Our target is ArsD, a bacterial protein known as a transcriptional repressor of the arsenical resistance operon. The site we are looking at combines a helix near its C-terminus with the strand and loop just before it, and the binder is a nanobody.

Here is the target: MMVETTVEIEVYGIWDQAPAASSCGCGGGGCATPTQTMGEMFDSLRASLDASDIKERCSLRFIDVIKDSDPQVNQVRQQVENGYSLPLTALNGKWSFYGGISNDLLHLRIREILNGEKGQAGEAR

And here is the starting nanobody: DVQLVESGGGLVQPGGSLRLSCAASGFTFSSYIMGWFRQAPGKEREFIGAISSNGSTRYYEVSEKGRFTISRDNSKNTLYLQMNSLRPEDTAVYYCAAFRLTSGGRLDDYWGQGTLVTVSS

Predicted structure:
């Protein structure tokens, strides 16, 4: 019975664009321009969650910062102006990381939240 | 026998820099995403950053804007964390981790034992 914890995953980006190479955070050696758009990365993430044992404990959505007029988009624009690259990922309403969409990383972070319900559920900010 | 061994921790003054290393063995290093985490006494473990298996993409916790740089050298099976502008709040045990989704939707993960970083005058 899965009624105790659901992780809300919100990915902010521009559906038809690839993440910028300079957006990998630090510019250290090894940064390369990704070949996938943020929409393609998001679709890959959805498929990986649908194939997992945690799919019913996740709520996943994409917010396009060009197409949406929601006030939350204004907050994302401010983060970009402060040097954070799209896509930006929020877990349970908290900004978590930037630099791309990593299925492996998101699965790790989601499982940490789900397993930490008894002592680590959702970090407030 | 999978091993992840962190090194490079120690005492450093506020504003200083430190470079951590994580030596990996017992698995195919180049097929795993690698990450750095830390845990201060009495606090929950905190994600710092991760780097894709081929090193092309880096991911950082939003609060670590610009101070930390993650890198890897797949020819040496080694992960690095460069930390600059260190503050007393950065005092923690620093852990490296390797993780990868399998085709069955399960997460493979391995963790090191940690290296202590103390930022104090």

Residues are numbered sequentially along each chain, without an antibody scheme. All structures are modelled, and every verdict on binding is predicted from them, not measured.

At the start, the nanobody's I33, F37, F47, F99, L101 and L107 cover the target helix, around its L105 and L108. Binder R45 forms a salt bridge with target E112, and the backbone of binder G105 hydrogen bonds to target R111. Next door, binder Y60 and V62 pair backbone to backbone with target Y98 and S96.

## Design 1: asparagine at 107

We begin with L to N at position 107, in CDR3, which is predicted to diminish binding. The leucine rests against target L108 and R111, whereas with asparagine the nanobody has no reliably modelled position. A small polar amide is probably a poor partner for that greasy patch, so we keep leucine.

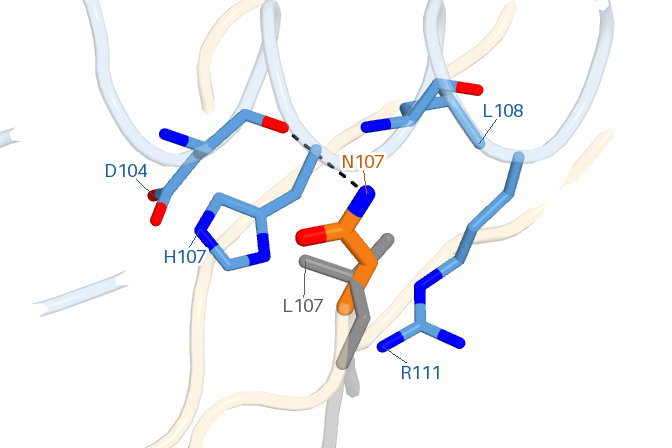
L to N at position 107, with the old side chain gray, the new one orange, and target D104, H107, L108 and R111 blue. Dashes in these pictures mark polar contacts in a single prediction; the description keeps to bonds found in a majority of the models.

## Design 2: tryptophan at 107

L to W at position 107 also underperforms the starting design in silico. Again, no trustworthy arrangement of the complex emerges. Tryptophan is hydrophobic, so size or shape may also matter beside target L108 and R111.

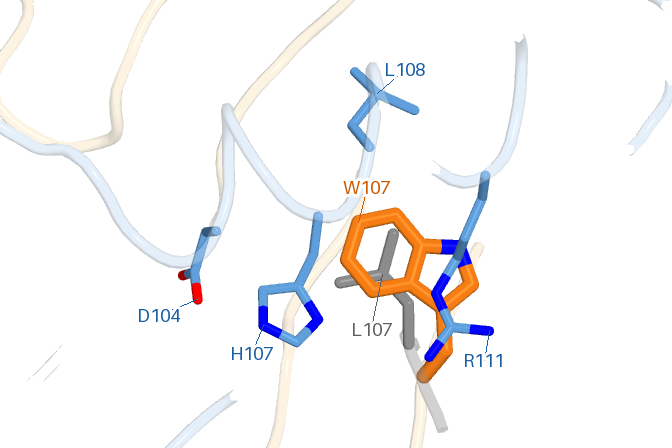
L to W at position 107, with target D104, H107, L108 and R111.

## Design 3: arginine at 57

Now to CDR2, where T to R at position 57 gives a predicted gain. Threonine only grazes target G99, and arginine only grazes target P19, S22 and M41. Its longer reach may help, but such light contacts don't settle the reason. This becomes the best design so far.

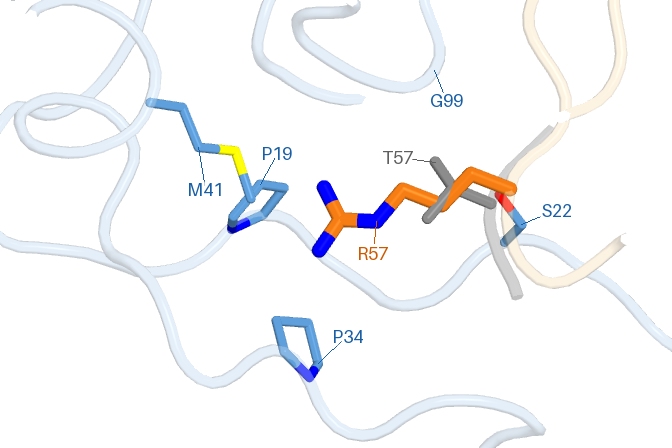
T to R at position 57, with target P19, S22, P34, M41 and G99.

## Design 4: isoleucine at 57

From there, R to I at position 57 makes a poorer predicted binder. Isoleucine settles against target G100, I101, S102 and L105, but the whole nanobody shifts. Binder I33 gains contact with target L105 and L108, and binder Y59 hydrogen bonds to target R109. Meanwhile, framework F37 leaves target L108, and framework F47 leaves target F97 and L105. The new contacts apparently don't repay the lost aromatic packing, and arginine stays.

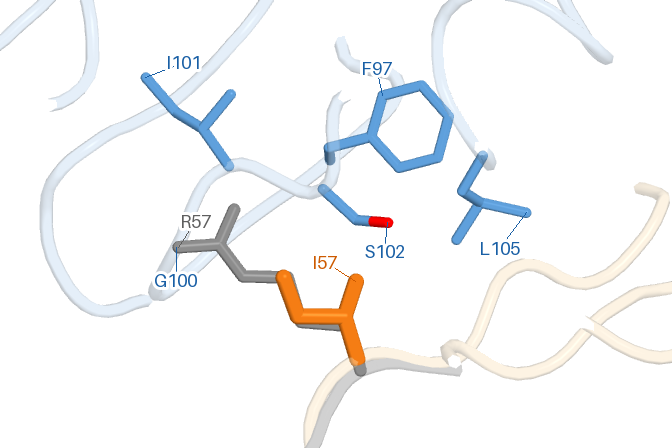
R to I at position 57, with the old binder laid onto the new pose beside target F97, G100, I101, S102 and L105.

## Design 5: tyrosine at 58

One residue along, R to Y at position 58 is predicted to be deleterious. The arginine bonds through its own backbone to target S22 and also hydrogen bonds to the backbone of target S23. Tyrosine lies against target G29 and G30 instead. Binder Y59 loses target G99, and binder Y60 loses its backbone bond to target Y98, suggesting that the disturbance spreads. We keep R58.

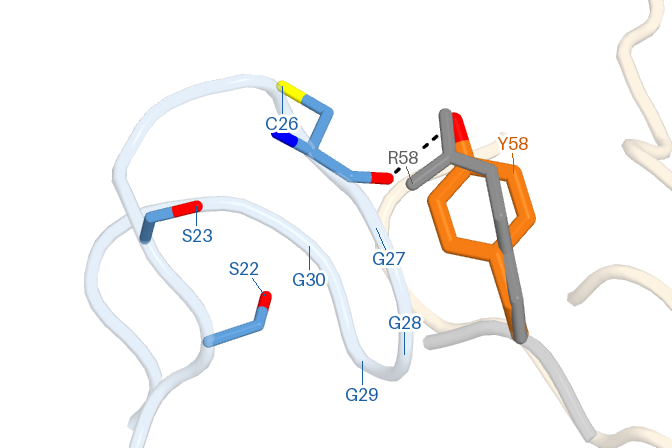
R to Y at position 58, with target S22, S23 and C26 through G30.

## Design 6: valine at 99, serine at 104

Here two CDR3 mutations come together, F to V at position 99 and G to S at position 104, and the pair is predicted to boost binding. Valine keeps phenylalanine's contacts with target D104 and L108 but gives up L105. Serine, like glycine, just brushes target A51. Framework W111 now reaches target L108, perhaps because valine leaves more room, though we can't credit either mutation alone. Both join R57 in the best design so far.

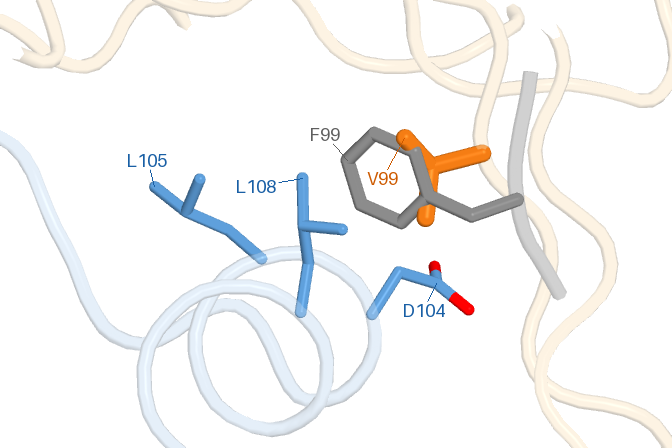
F to V at position 99, with target D104, L105 and L108.

## Design 7: phenylalanine at 107

L to F at position 107 brings a large predicted loss. The ring touches the same target residues as leucine, H107, L108 and R111, but the backbone bond from binder G105 to target R111 disappears. The extra bulk may nudge the loop out of place. Leucine stays.

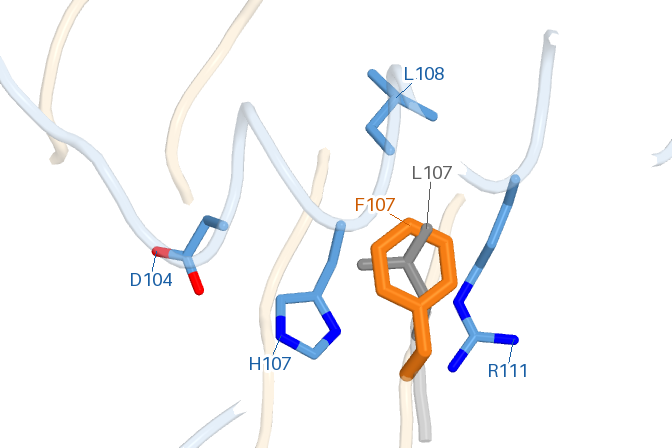
L to F at position 107, with target D104, H107, L108 and R111.

## Design 8: isoleucine at 57 in a new background

With V99 and S104 in the binder, R to I at position 57 is predicted to diminish binding sharply. Arginine here hydrogen bonds to the backbone of target G99. Isoleucine's side chain cannot, and merely skims target S22 and G99. Binder F47 and Y59 lose their respective contacts with target F97 and G99, and binder Y60 loses its bond to target Y98. The arginine, which we keep, seems to steady this whole edge.

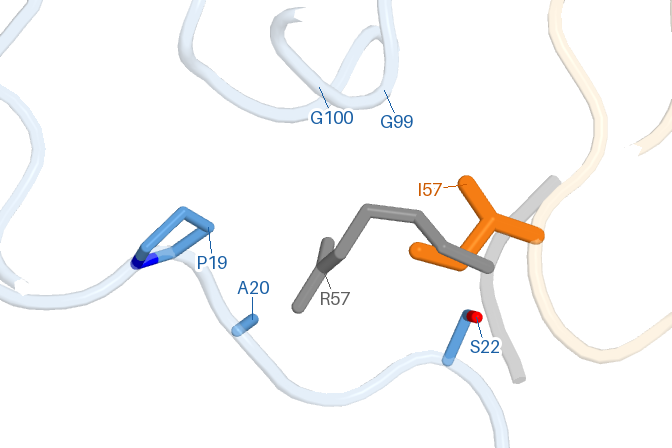
R to I at position 57, with target P19, A20, S22, G99 and G100.

## Design 9: tryptophan at 105

Back in CDR3, G to W at position 105 underperforms in silico. Tryptophan finds target S48, A51 and S52, but glycine's backbone bond to target R111 is gone, and binder W111 comes off target L108. The added surface appears to be worth less than what it displaces, so glycine remains.

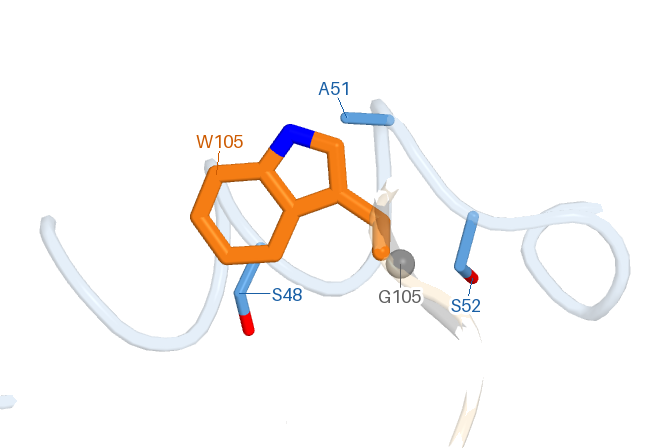
G to W at position 105, with target S48, A51 and S52.

## Design 10: arginine at 33

In CDR1, I to R at position 33 makes a far poorer predicted binder, and we set it aside. Isoleucine sits against target D104 and L105. You might expect arginine to pair with that aspartate, but the complex can no longer be modelled with confidence. A long, charged side chain may simply not fit here.

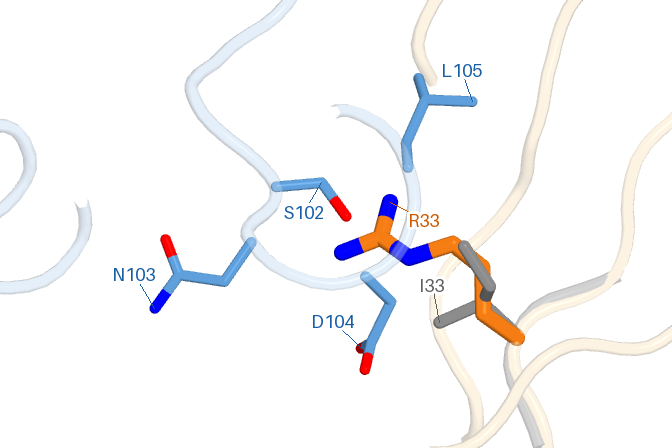
I to R at position 33, with the variant laid onto the earlier design's pose beside target S102, N103, D104 and L105.

## Design 11: asparagine at 100

R to N at position 100, in CDR3, is a predicted loss. Both residues make only glancing contact with target D104, so the contacts don't explain it. Arginine might offer some longer-range attraction to that acid, and we retain it.

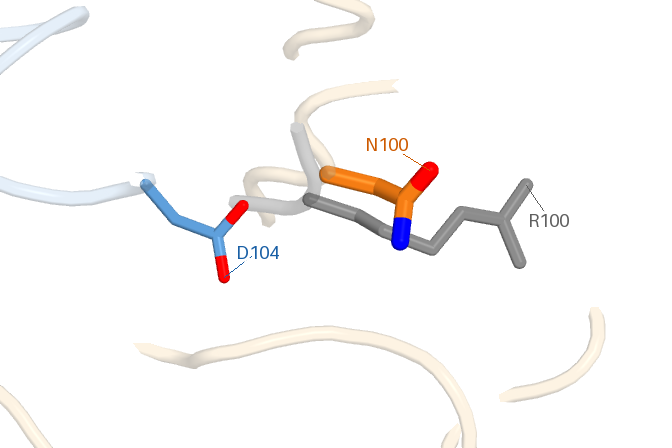
R to N at position 100, with target D104.

## Design 12: tyrosine at 56, asparagine at 57

In CDR2, S to Y at position 56 and R to N at position 57 are together predicted to be strongly deleterious. Tyrosine, like serine, hardly engages the target loop around S23 and C24. Asparagine makes no lasting contact, so the bond to target G99 goes. Binder Y59 also loses target F97, and binder Y60 its bond to target Y98. This resembles design 8, although we can't separate the two mutations. Neither is kept.

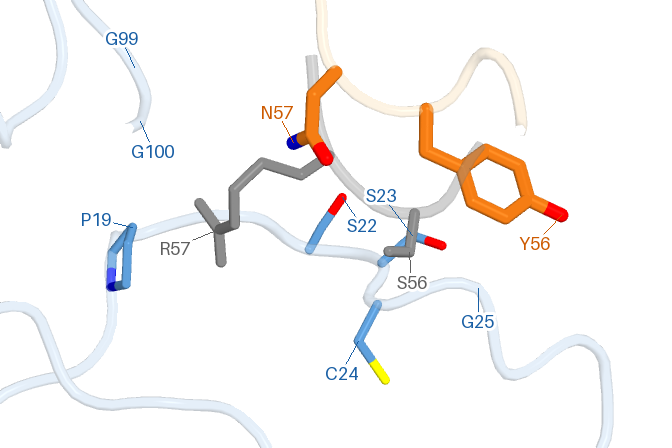
S to Y at position 56 and R to N at position 57, with target P19, S22 through G25, G99 and G100.

## Design 13: tryptophan at 101

L to W at position 101, in CDR3, underperforms by a wide margin in silico. Leucine lies against target N103, D104 and H107. Tryptophan keeps the latter two and the backbone bond to D104, while trading target N103 for S52 and R111. Binder G105 loses its bond to target R111, possibly because the ring crowds that arginine. We stay with leucine.

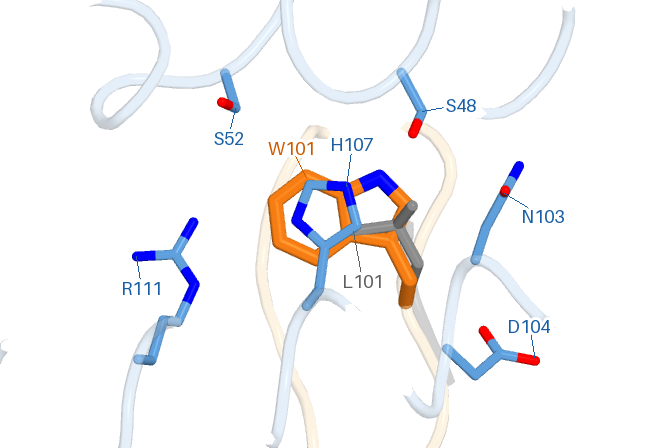
L to W at position 101, with target S48, S52, N103, D104, H107 and R111.

## Design 14: asparagine at 105

G to N at position 105 is predicted to diminish binding. Asparagine meets target A51, and binder R57 gains contact with target P19, but the backbone bond to target R111 is lost. Two quite different replacements have now removed that bond, suggesting that it depends on glycine's small size or flexibility. Glycine stays.

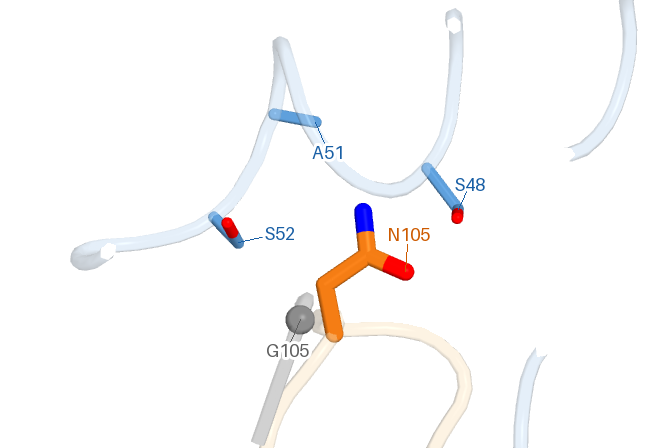
G to N at position 105, with target S48, A51 and S52.

## Design 15: leucine at 33

I to L at position 33 gives a better predicted binder. Isoleucine touches target D104 and L105, and leucine only D104, so the contacts offer no clear explanation. Moving the branch point away from the backbone may ease the fit. We carry L33 into the best design so far.

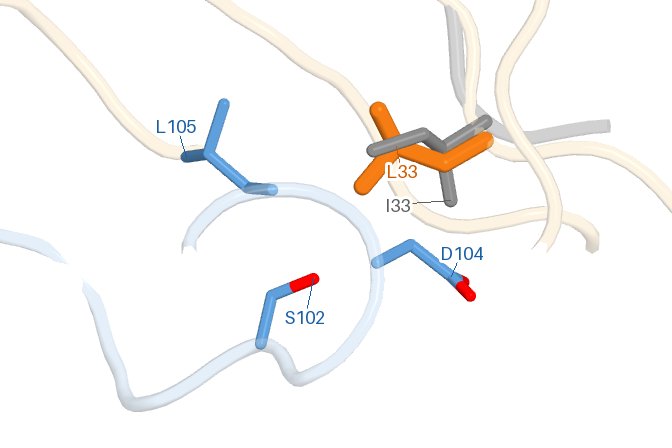
I to L at position 33, with target S102, D104 and L105.

## Design 16: arginine at 33, aspartate at 104

L to R at position 33, with S to D at position 104, produces a large predicted loss. Leucine rests on target D104 and serine brushes target A51, but the mutant finds no dependable placement. That echoes arginine in design 10, though the new aspartate may contribute too. Neither is carried forward.

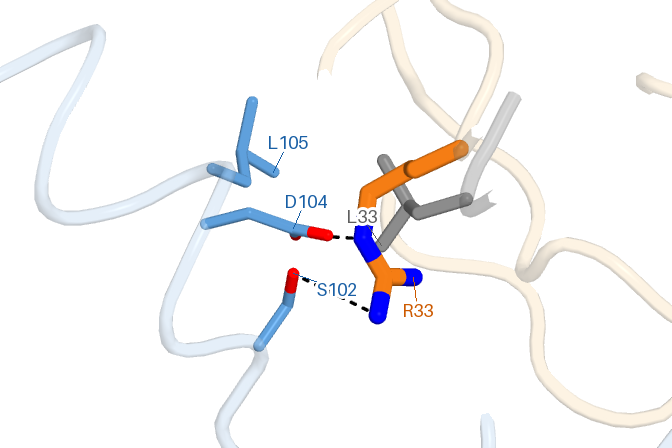
L to R at position 33, with target S102, D104 and L105.

## What this target wants

The best design overall is design 15, with I to L at position 33, T to R at position 57, F to V at position 99 and G to S at position 104. It far outperforms the start in silico, although its modelled interface is only moderately confident.

Here is its sequence: DVQLVESGGGLVQPGGSLRLSCAASGFTFSSYLMGWFRQAPGKEREFIGAISSNGSRRYYEVSEKGRFTISRDNSKNTLYLQMNSLRPEDTAVYYCAAVRLTSSGRLDDYWGQGTLVTVSS

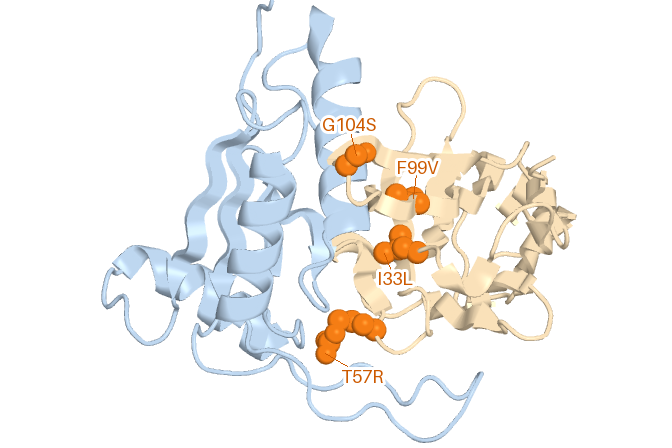
The final complex, with the target pale blue, the binder pale orange, and side chains that differ from the start as orange spheres.

So what do the predictions favor? Over the target helix, they favor moderately sized aliphatic side chains: leucines at binder positions 33, 101 and 107, and valine at 99, tested only alongside serine at 104. Framework F37, F47 and W111 add aromatic cover for target L105 and L108, while binder R45 pairs with target E112. Glycine at binder position 105 supplies the backbone bond to target R111.

Along the target's strand and loops, they favor arginines at binder positions 57 and 58, which hydrogen bond to the loops. Binder Y59 lays its ring across target F97, G99 and G100, and binder Y60 and V62 maintain the backbone pairing.

They argue against arginine at binder position 33, bulky rings at 101, 105 and 107, and asparagine at 100, 105 and 107. Above all, they favor preserving the backbone hydrogen bonds, since every design that loses the one to target Y98 or R111 is a poorer predicted binder, whatever new contacts it makes.